The target was the bacterial mRNA interferase RelE.

Target sequence: MSYRINIEKTAVKKLKKLPQLEQKRIGKKLRELEQNPRPRDCKKLKGETNLYRIRSGNYRVIYSIQDAELIVLVIRVGHRSSIYE

Starting antibody Fv, numbered sequentially along each chain: VH: EVQLVESGGGLVQPGGSLRLSCAASGLTLSYDSMSWVRQAPGKGLEWVSVFLSNGDTNNADSVKGRFTISRDNSKNTLYLQMNSLRAEDTAVYYCARNSVSIGFDVWGQGTTVTVSS VL: DIQMTQSPSSLSASVGDRVTITCRASQSDSSWLNWYQQKPGKAPKLLIYADDTLQSGVPSRFSGSGSGTDFTLTISSLQPEDFAIYYCQESNFVLGRFTFGPGTKVDIK

In silico complex, binder last:
Amino acid sequence: MSYRINIEKTAVKKLKKLPQLEQKRIGKKLRELEQNPRPRDCKKLKGETNLYRIRSGNYRVIYSIQDAELIVLVIRVGHRSSIYE
Amino acid sequence: EVQLVESGGGLVQPGGSLRLSCAASGLTLSYDSMSWVRQAPGKGLEWVSVFLSNGDTNNADSVKGRFTISRDNSKNTLYLQMNSLRAEDTAVYYCARNSVSIGFDVWGQGTTVTVSS
Amino acid sequence: DIQMTQSPSSLSASVGDRVTITCRASQSDSSWLNWYQQKPGKAPKLLIYADDTLQSGVPSRFSGSGSGTDFTLTISSLQPEDFAIYYCQESNFVLGRFTFGPGTKVDIK
Repeated sequence: MSYRINIEKTAVKKLKKLPQLEQKRIGKKLRELEQNPRPRDCKKLKGETNLYRIRSGNYRVIYSIQDAELIVLVIRVGHRSSIYE
Repeated sequence: EVQLVESGGGLVQPGGSLRLSCAASGLTLSYDSMSWVRQAPGKGLEWVSVFLSNGDTNNADSVKGRFTISRDNSKNTLYLQMNSLRAEDTAVYYCARNSVSIGFDVWGQGTTVTVSS
Repeated sequence: DIQMTQSPSSLSASVGDRVTITCRASQSDSSWLNWYQQKPGKAPKLLIYADDTLQSGVPSRFSGSGSGTDFTLTISSLQPEDFAIYYCQESNFVLGRFTFGPGTKVDIK
């Protein structure tokens, strides 16, 4: 069962500002979510329904899972020091 | 099963217009990024235009200002409006799905556009 | 702008041969490299995505490798059905930009 990955416009803008190597690393992790939207290194965010976080080095990706539609929506991308604000 | 079917190709004179259609089944277009890719006779593949899943679009420089990609979600159909057609636009036009906007994993069989006087 | 080259432009090989095709991007960016096979009169078929990941349903004799600006598609033991044109393609999903290489024709010797 394969999920489709959608990326909100604000998350795309943040991705564009990252170093190119980090953009590629994050892209690979997002493709892995197609096969498994809840990998072992994901964390379900406290107080939010269906919001999850994965890591890529010092960067974090916040996404939601819509299991009925088989959709992963990427909402935020940013440095670990500022992404939860 | 995911399937893409192109239509609307034909013979047109230089300066003319055509609208291509790509009917999708087995997927909901509003959830996917979709592209048009063309191939001139005896030539390689050339990406033409994308409609990204977030609603943004982008065109190749060779067709900017002349081609417009659009989507009708109620008909689950992608379009390519081609204006000011030139002989070098002669090609087979493929509709293709982008998986996470990084590759073309589902293709139609193509529709042929011939621009000739 | 990214320019792509492929080498060789064509080759002749026998069934059972190991075939190697290279692809070079003019610069390294955040994009991924994909490989496609195209037979006459048919749409392209995705073989390899994300540099080295085999697409579902593609035989394991196909493999991708490389990084930065230099990439390789390898067919470990050429089969009769592998005679086709092979394209590399650079995909920048953040910018919504895509560039195909010029293709490599693999013919039977």

All structures and changes in binding described here were computed, and none was confirmed by experiment.

The first mutant carried heavy N54D, at a CDR-H2 asparagine that lay against target K9. The change was predicted to hurt binding, and the starting design was kept. No reliable complex emerged, so the contacts could not explain why a carboxylate, seemingly a good partner for the lysine, did worse than an amide.

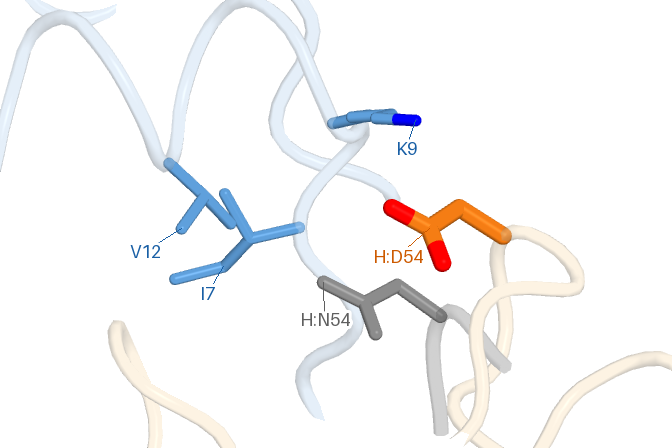
Heavy N54D near target I7, K9 and V12, with the old side chain gray, the new one orange and target residues blue. Only one of the repeated predictions is pictured each time, with dashes for its possible hydrogen bonds; the text counts only contacts that most of the models share.

Heavy V100P replaced a CDR-H3 valine that rested on I5, in a strand of the target. The prediction was that it may render the binder less potent, and it was dropped. The binder could not be placed with confidence. Proline restricts the backbone and lacks an amide hydrogen, so it may have distorted the loop.

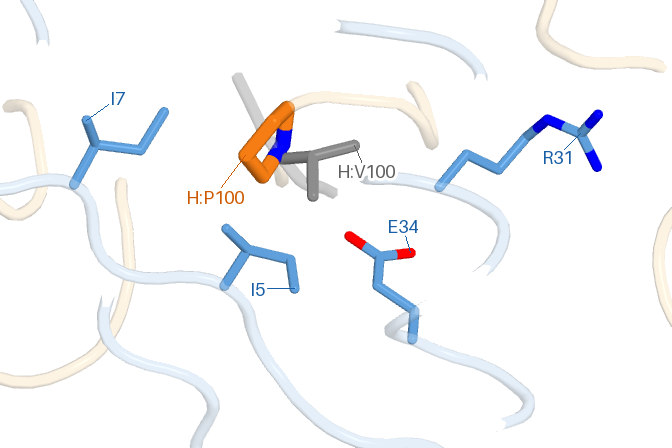
Heavy V100P with target I5, I7, R31 and E34.

The next mutant combined heavy Y31L, light Y49D and light D51G. Heavy Y31 in CDR-H1 had leaned on target I71, light Y49 in the framework had grazed target R31, and light D51 in CDR-L2 had formed a salt bridge with target K24. With these substitutions, the binder was expected to bind less readily, and none was kept. The bound arrangement was uncertain, and the loss could not be traced to any one of them.

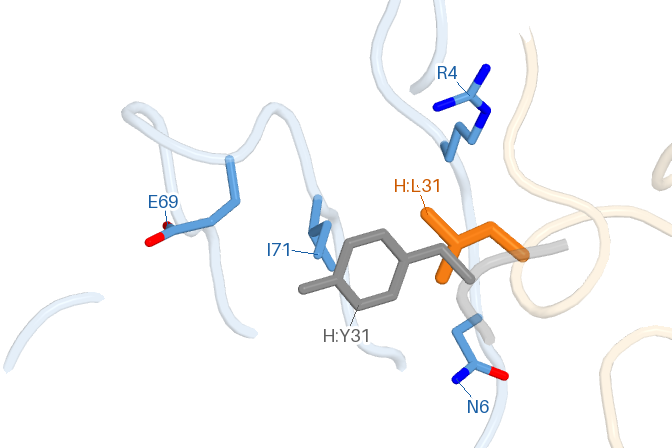
Heavy Y31L with target R4, N6, E69 and I71.

Light D29S altered a CDR-L1 aspartate that only brushed target Q20. What it produced in the model was tighter binding, and the mutant became the best design so far. The serine made just glancing contact with target Q20 and K24, so no new interaction clearly accounted for the gain.

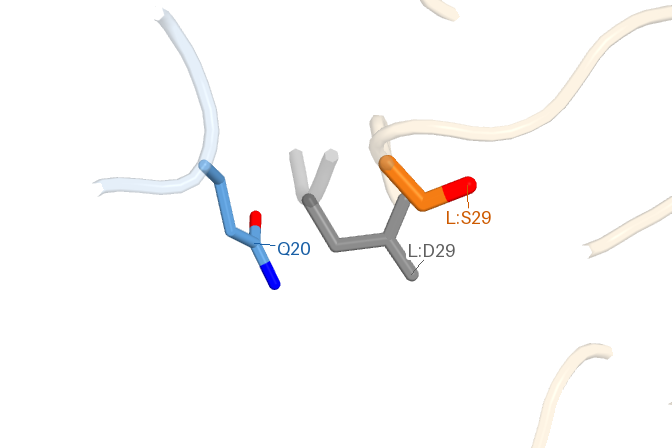
Light D29S beside target Q20.

Heavy S53D in CDR-H2 was paired with light L95Y in CDR-L3. The serine had been at the edge of target I5 and N6, and the leucine at the edge of target K16. Engineered into the best design so far, the pair loosened predicted binding and was discarded. The aspartate pressed against target N6 and the tyrosine against target K16, so closer contact was not enough. Partly burying a charge may have been costly, although neither substitution was tested alone.

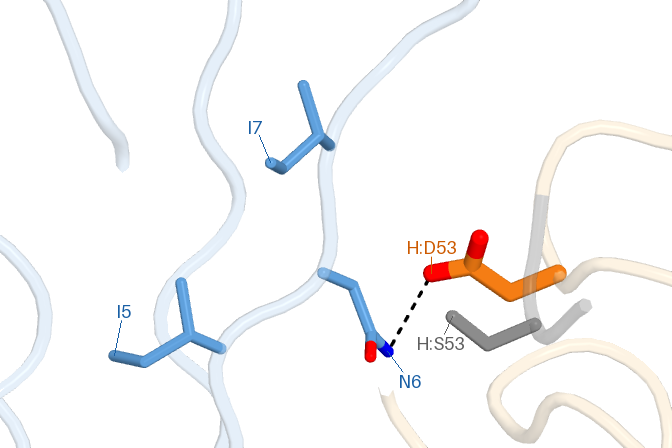
Heavy S53D with target I5, N6 and I7.

Heavy S101T came with light W32F. The CDR-H3 serine had touched target R31 and hydrogen-bonded to target E34, while the CDR-L1 tryptophan had covered K24, G27 and K28 on a target helix. The change was computed to help binding, and both substitutions were carried forward. The new residues kept those contacts, and light L95 settled against target K16. An added methyl group, a smaller aromatic ring or both may have refined the fit along the helix.

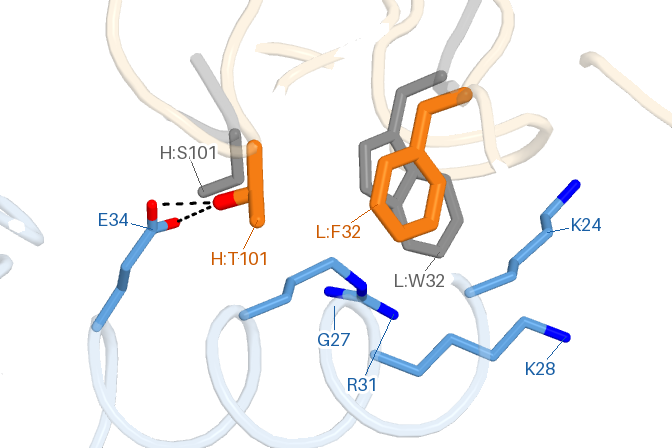
Light W32F and heavy S101T with target K24, G27, K28, R31 and E34.

Heavy D56W, heavy I102N and light F32S were made together. Heavy D56 in CDR-H2 had been salt-bridged to target K9, heavy I102 in CDR-H3 had rested on target E34, and light F32 had lain over target K24, G27 and K28. Modelling suggested that they may render the binder far less potent than the best design so far, which was retained. The tryptophan spread over target K9, V12 and K13 but could not replace the charge pair. The asparagine found no lasting partner, the serine merely skimmed target R31, and light T53 lost its hydrogen bond to that arginine. Giving up the salt bridge and the aromatic cover on the helix probably outweighed the new packing.

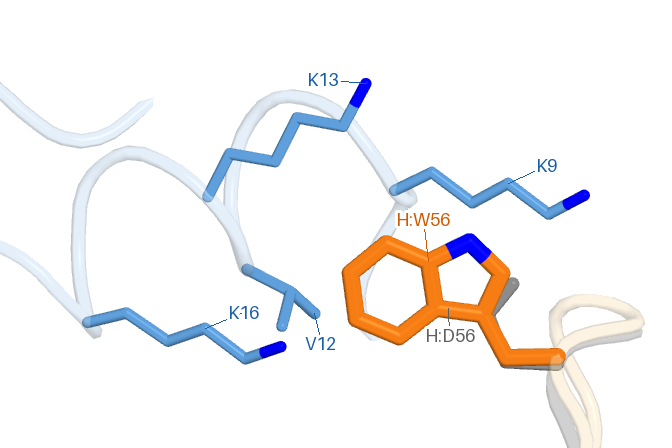
Heavy D56W with target K9, V12, K13 and K16.

Heavy R97H exchanged a CDR-H3 arginine that sat close to the like charge of target R4. The binder was now predicted to bind less readily, so the arginine stayed. The histidine had no consistent contact with the target. Relieving repulsion might have been expected to help, but the arginine perhaps supported the shape of its own loop.

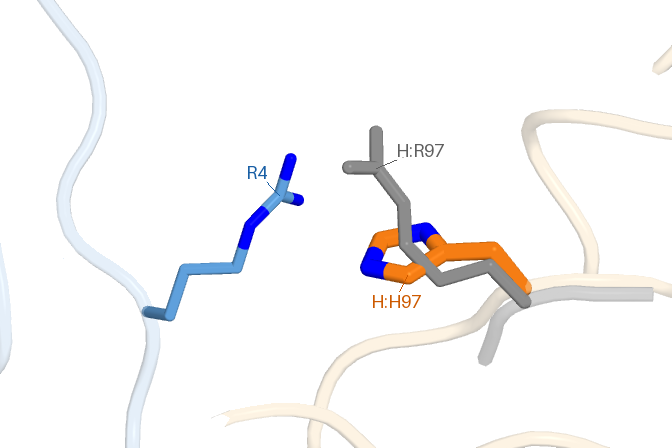
Heavy R97H near target R4.

Another mutant carried heavy D32N, N54K and D105T. Heavy D32 in CDR-H1 and heavy D105 in CDR-H3 had formed salt bridges with target R4, and heavy N54 had hydrogen-bonded to the backbone of target I7 while touching target K9. The computed result was much weaker binding, and the mutant was set aside. There was no dependable structure to inspect. Removing acids near target R4 while adding a lysine near target K9 plausibly spoiled the charge match.

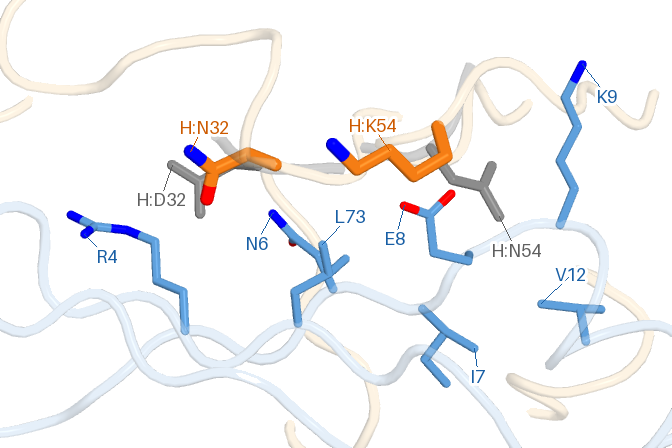
Heavy N54K and D32N with target R4, N6, I7, E8, K9, V12 and L73.

Heavy N54A, on its own, removed the amide that reached the target I7 backbone and lay beside target K9. Introduced into the best design so far, it loosened modelled binding and was not kept. The alanine contacted target E8 and K9, and light A50 gained a backbone hydrogen bond to target R31, but the bond to target I7 was gone. This suggested a need for the asparagine's hydrogen-bond donor, which the aspartate tried earlier also lacked.

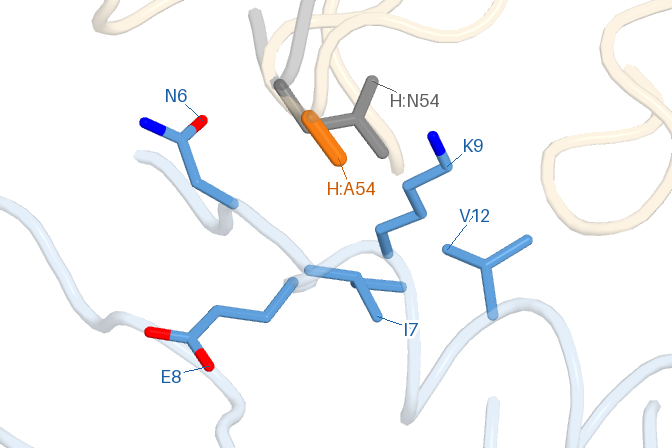
Heavy N54A with target N6, I7, E8, K9 and V12.

Heavy I102R was combined with light S30A and light F93W. The isoleucine had touched target E34, the CDR-L1 serine had touched target Q20 and hydrogen-bonded to target Q23, and the CDR-L3 phenylalanine had sat on target I7 and G27. The change helped predicted binding, and this mutant became the best design so far. The arginine formed a salt bridge with target E34. The alanine stayed against both glutamines, trading the side-chain hydrogen bond for a backbone one to target Q20. The tryptophan kept the earlier contacts and extended to target L15 and L30. Fuller coverage of this hydrophobic patch and the new charge pair were both likely contributors, though their shares could not be separated.

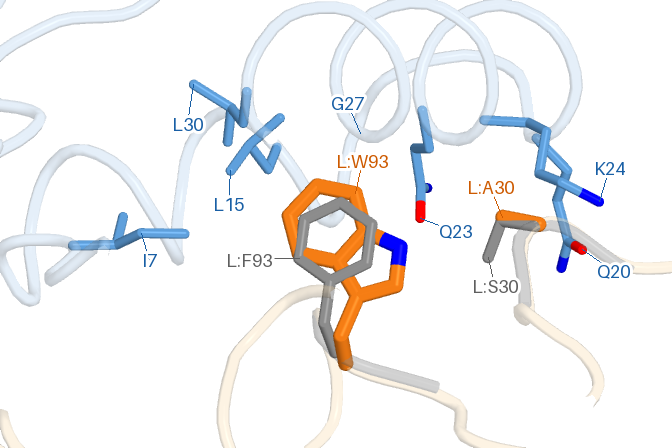
Light F93W and S30A with target I7, L15, Q20, Q23, K24, G27 and L30.

Heavy Y31H and D32Q changed neighbours in CDR-H1, where the tyrosine had lain against target E69 and I71 and the aspartate had paired with target R4. The prediction left the binder about as potent as the best design so far, and neither substitution was adopted. The histidine still met target I71 and made a backbone hydrogen bond to target N6, against which heavy S53 now also rested. The glutamine hardly reached target R4. Either the new contacts offset the lost salt bridge or that bridge mattered little.

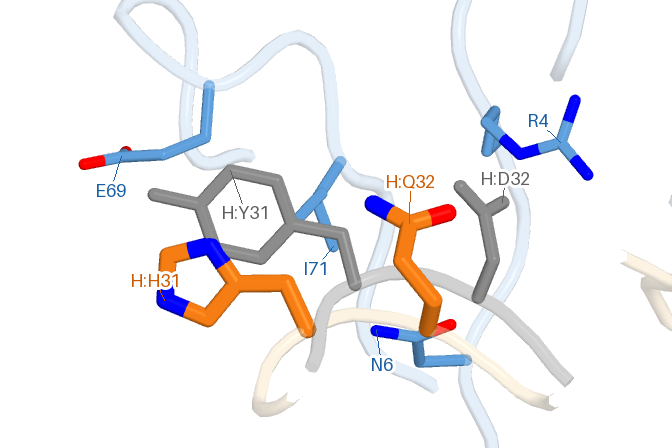
Heavy Y31H and D32Q with target R4, N6, E69 and I71.

Heavy S99N lengthened a CDR-H3 residue that was in faint contact with target R4 and E34. The binder was expected to bind much as before, and the serine was retained. The asparagine lay against target I5 and hydrogen-bonded to its backbone, which perhaps only repaid the cost of taking the amide out of water.

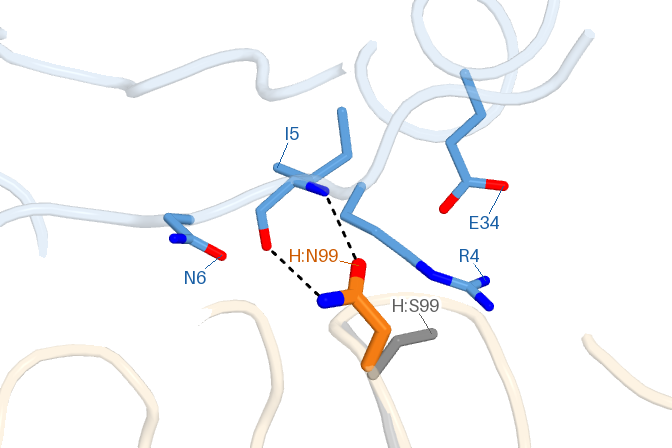
Heavy S99N with target R4, I5, N6 and E34.

Heavy N98V was tried with light S31G and light D51A. The CDR-H3 asparagine had grazed target R4, while the CDR-L1 serine and the CDR-L2 aspartate had held target K24 through a backbone hydrogen bond and a salt bridge, respectively. What they produced was essentially unaltered computed binding, and they were not carried forward. The valine remained peripheral, and those bonds to target K24 disappeared. Contacts were also lost between heavy V100 and target I7 and between light F32 and target K24, as was the backbone bond from light A30 to target Q20. In apparent compensation, the light S29 backbone bonded to target K24, heavy T101 met target L30, and light Y49 met target R31.

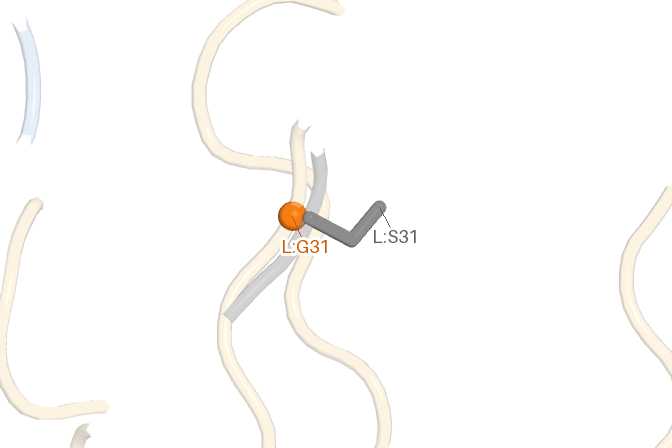
Light S31G, with no target residue near enough to be drawn.

Heavy S33N, S53A and D105Y came next. Heavy S33 in CDR-H1 had made no persistent target contact, heavy S53 had hydrogen-bonded to target N6, and heavy D105 had been salt-bridged to target R4. Built into the best design so far, the substitutions tightened predicted binding, and all were kept. The new asparagine stayed clear of the target, the alanine nestled against target N6, and heavy N54 gained a backbone hydrogen bond to that same residue. The tyrosine only brushed target R4, which also lost its salt bridge with heavy D32. A closer seating of CDR-H2 on the target strand may have outweighed these losses, but no substitution was isolated.

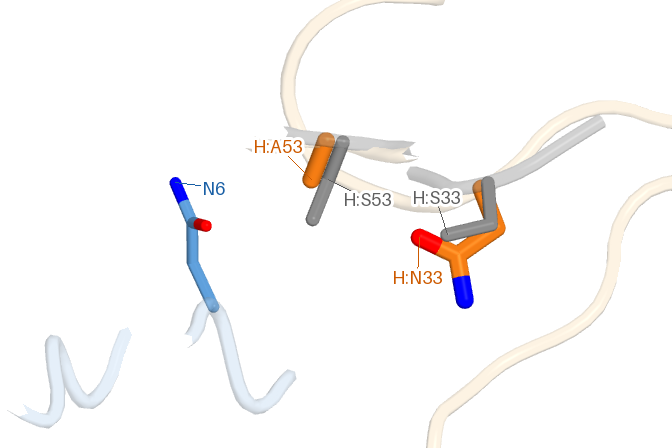
Heavy S53A and S33N with target N6.

Heavy Y31S and N54S shortened a tyrosine that spanned target R4, E69 and I71 and an asparagine that bonded to target N6 and I7 and touched target K9. The change was predicted to hurt binding severely and was rejected. Heavy S31 scarcely reached target R4 and N6, and heavy S54 only skimmed target I7 and K9. Heavy A53 also came away from target N6, and light F32 from target K24. The serines were probably too small to maintain the hold on the target's strands.

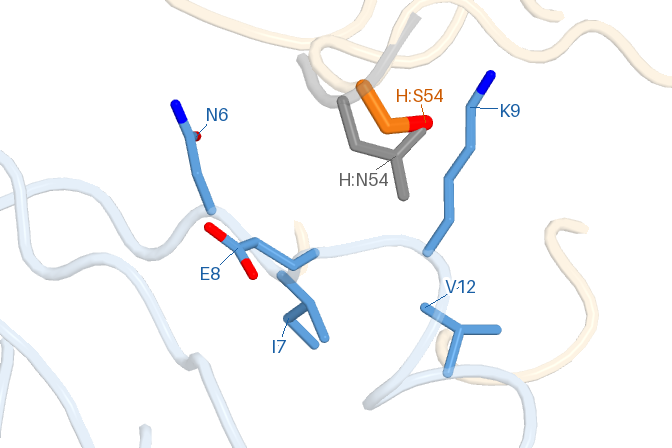
Heavy N54S with target N6, I7, E8, K9 and V12.

Heavy V100M was joined by light T53D and light V94N. Heavy V100 had rested on target I5 and I7, light T53 in CDR-L2 had hydrogen-bonded to target R31, and light V94 in CDR-L3 had contacted target L15, K16 and Q23. The computation indicated that they may render the binder far less potent, and the best design so far stood. The aspartate gained a salt bridge to target R31, and heavy R102 closed in on target E34. The asparagine touched target K16 and bonded to target Q23 but left target L15. The methionine made no stable contact, and heavy A53 and N54 lost their hold on target N6 and I7. The polar gains apparently could not replace the fit of compact valines on hydrophobic surfaces.

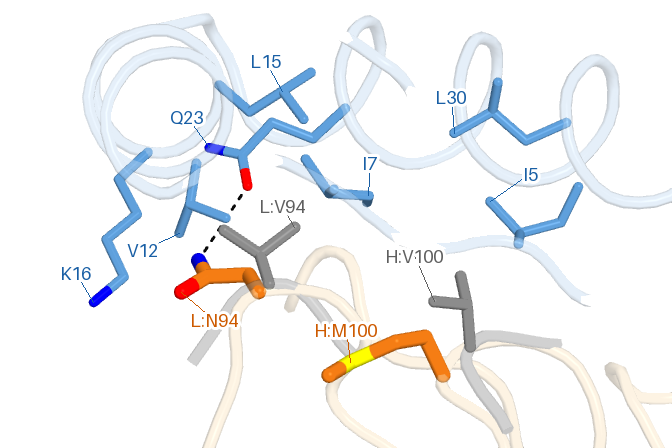
Light V94N and heavy V100M with target I5, I7, V12, L15, K16, Q23 and L30.

Heavy D32L and D56E replaced one aspartate lying against target R4 and another salt-bridged to target K9. The modelled result was weaker binding, and both were dropped. The leucine still touched target R4 and the glutamate target K9, but the salt bridge was absent. Light W93 picked up target I26, while heavy Y31 lost target E69 and light A30 lost target K24. Glutamate may have been too long to position its charge well, though the leucine could also have contributed.

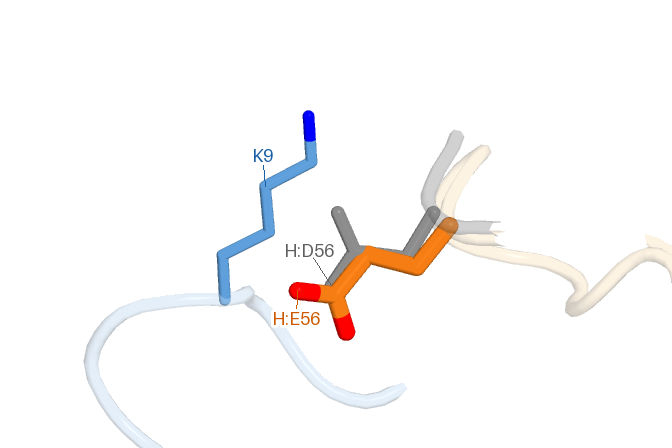
Heavy D56E beside target K9.

The best design overall carried heavy S33N, S53A, S101T, I102R and D105Y with light D29S, S30A, W32F and F93W. It was predicted to bind far better than the starting design, and its interface was modelled with confidence.

Final sequence: VH: EVQLVESGGGLVQPGGSLRLSCAASGLTLSYDNMSWVRQAPGKGLEWVSVFLANGDTNNADSVKGRFTISRDNSKNTLYLQMNSLRAEDTAVYYCARNSVTRGFYVWGQGTTVTVSS VL: DIQMTQSPSSLSASVGDRVTITCRASQSSASFLNWYQQKPGKAPKLLIYADDTLQSGVPSRFSGSGSGTDFTLTISSLQPEDFAIYYCQESNWVLGRFTFGPGTKVDIK

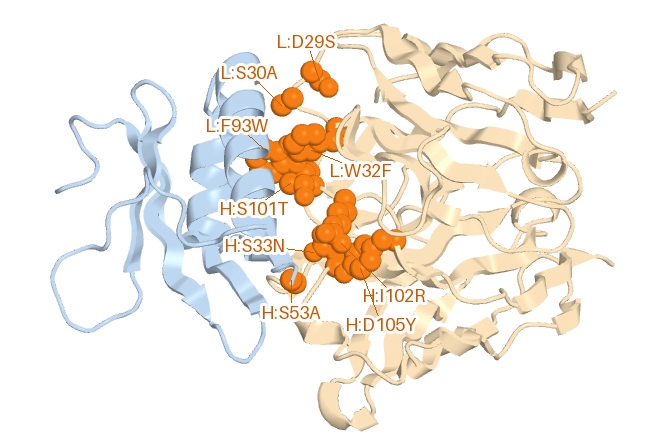
The whole final complex, with the target pale blue, the binder pale orange and side chains that differ from the start as orange spheres.

Along the target's strands, the predictions favored close fit and backbone hydrogen bonding: an asparagine at heavy 54 for target N6 and I7, a small alanine beside it at heavy 53, a compact valine at heavy 100 on target I5 and I7, and a ring at heavy 31 over target I71. On the helices, they favored a phenylalanine at light 32 across target K24, G27 and K28, a tryptophan at light 93 reaching target L15 and L30, and a valine at light 94. The preferred polar partners were an aspartate at heavy 56 for target K9, and a threonine at heavy 101 with an arginine at heavy 102 for target E34. Many of these preferences were inferred from combined substitutions, whereas serine at light 29 and arginine at heavy 97 were supported by single ones without being explained by contacts.

The predictions argued against replacing heavy N54 or V100, and against combinations that cut the aromatic residues down to serine or broke the salt bridge to target K9. Salt bridges to target R4 and K24 appeared dispensable when other contacts formed, and extra polar bonds were not favored where they came with a loss of hydrophobic packing.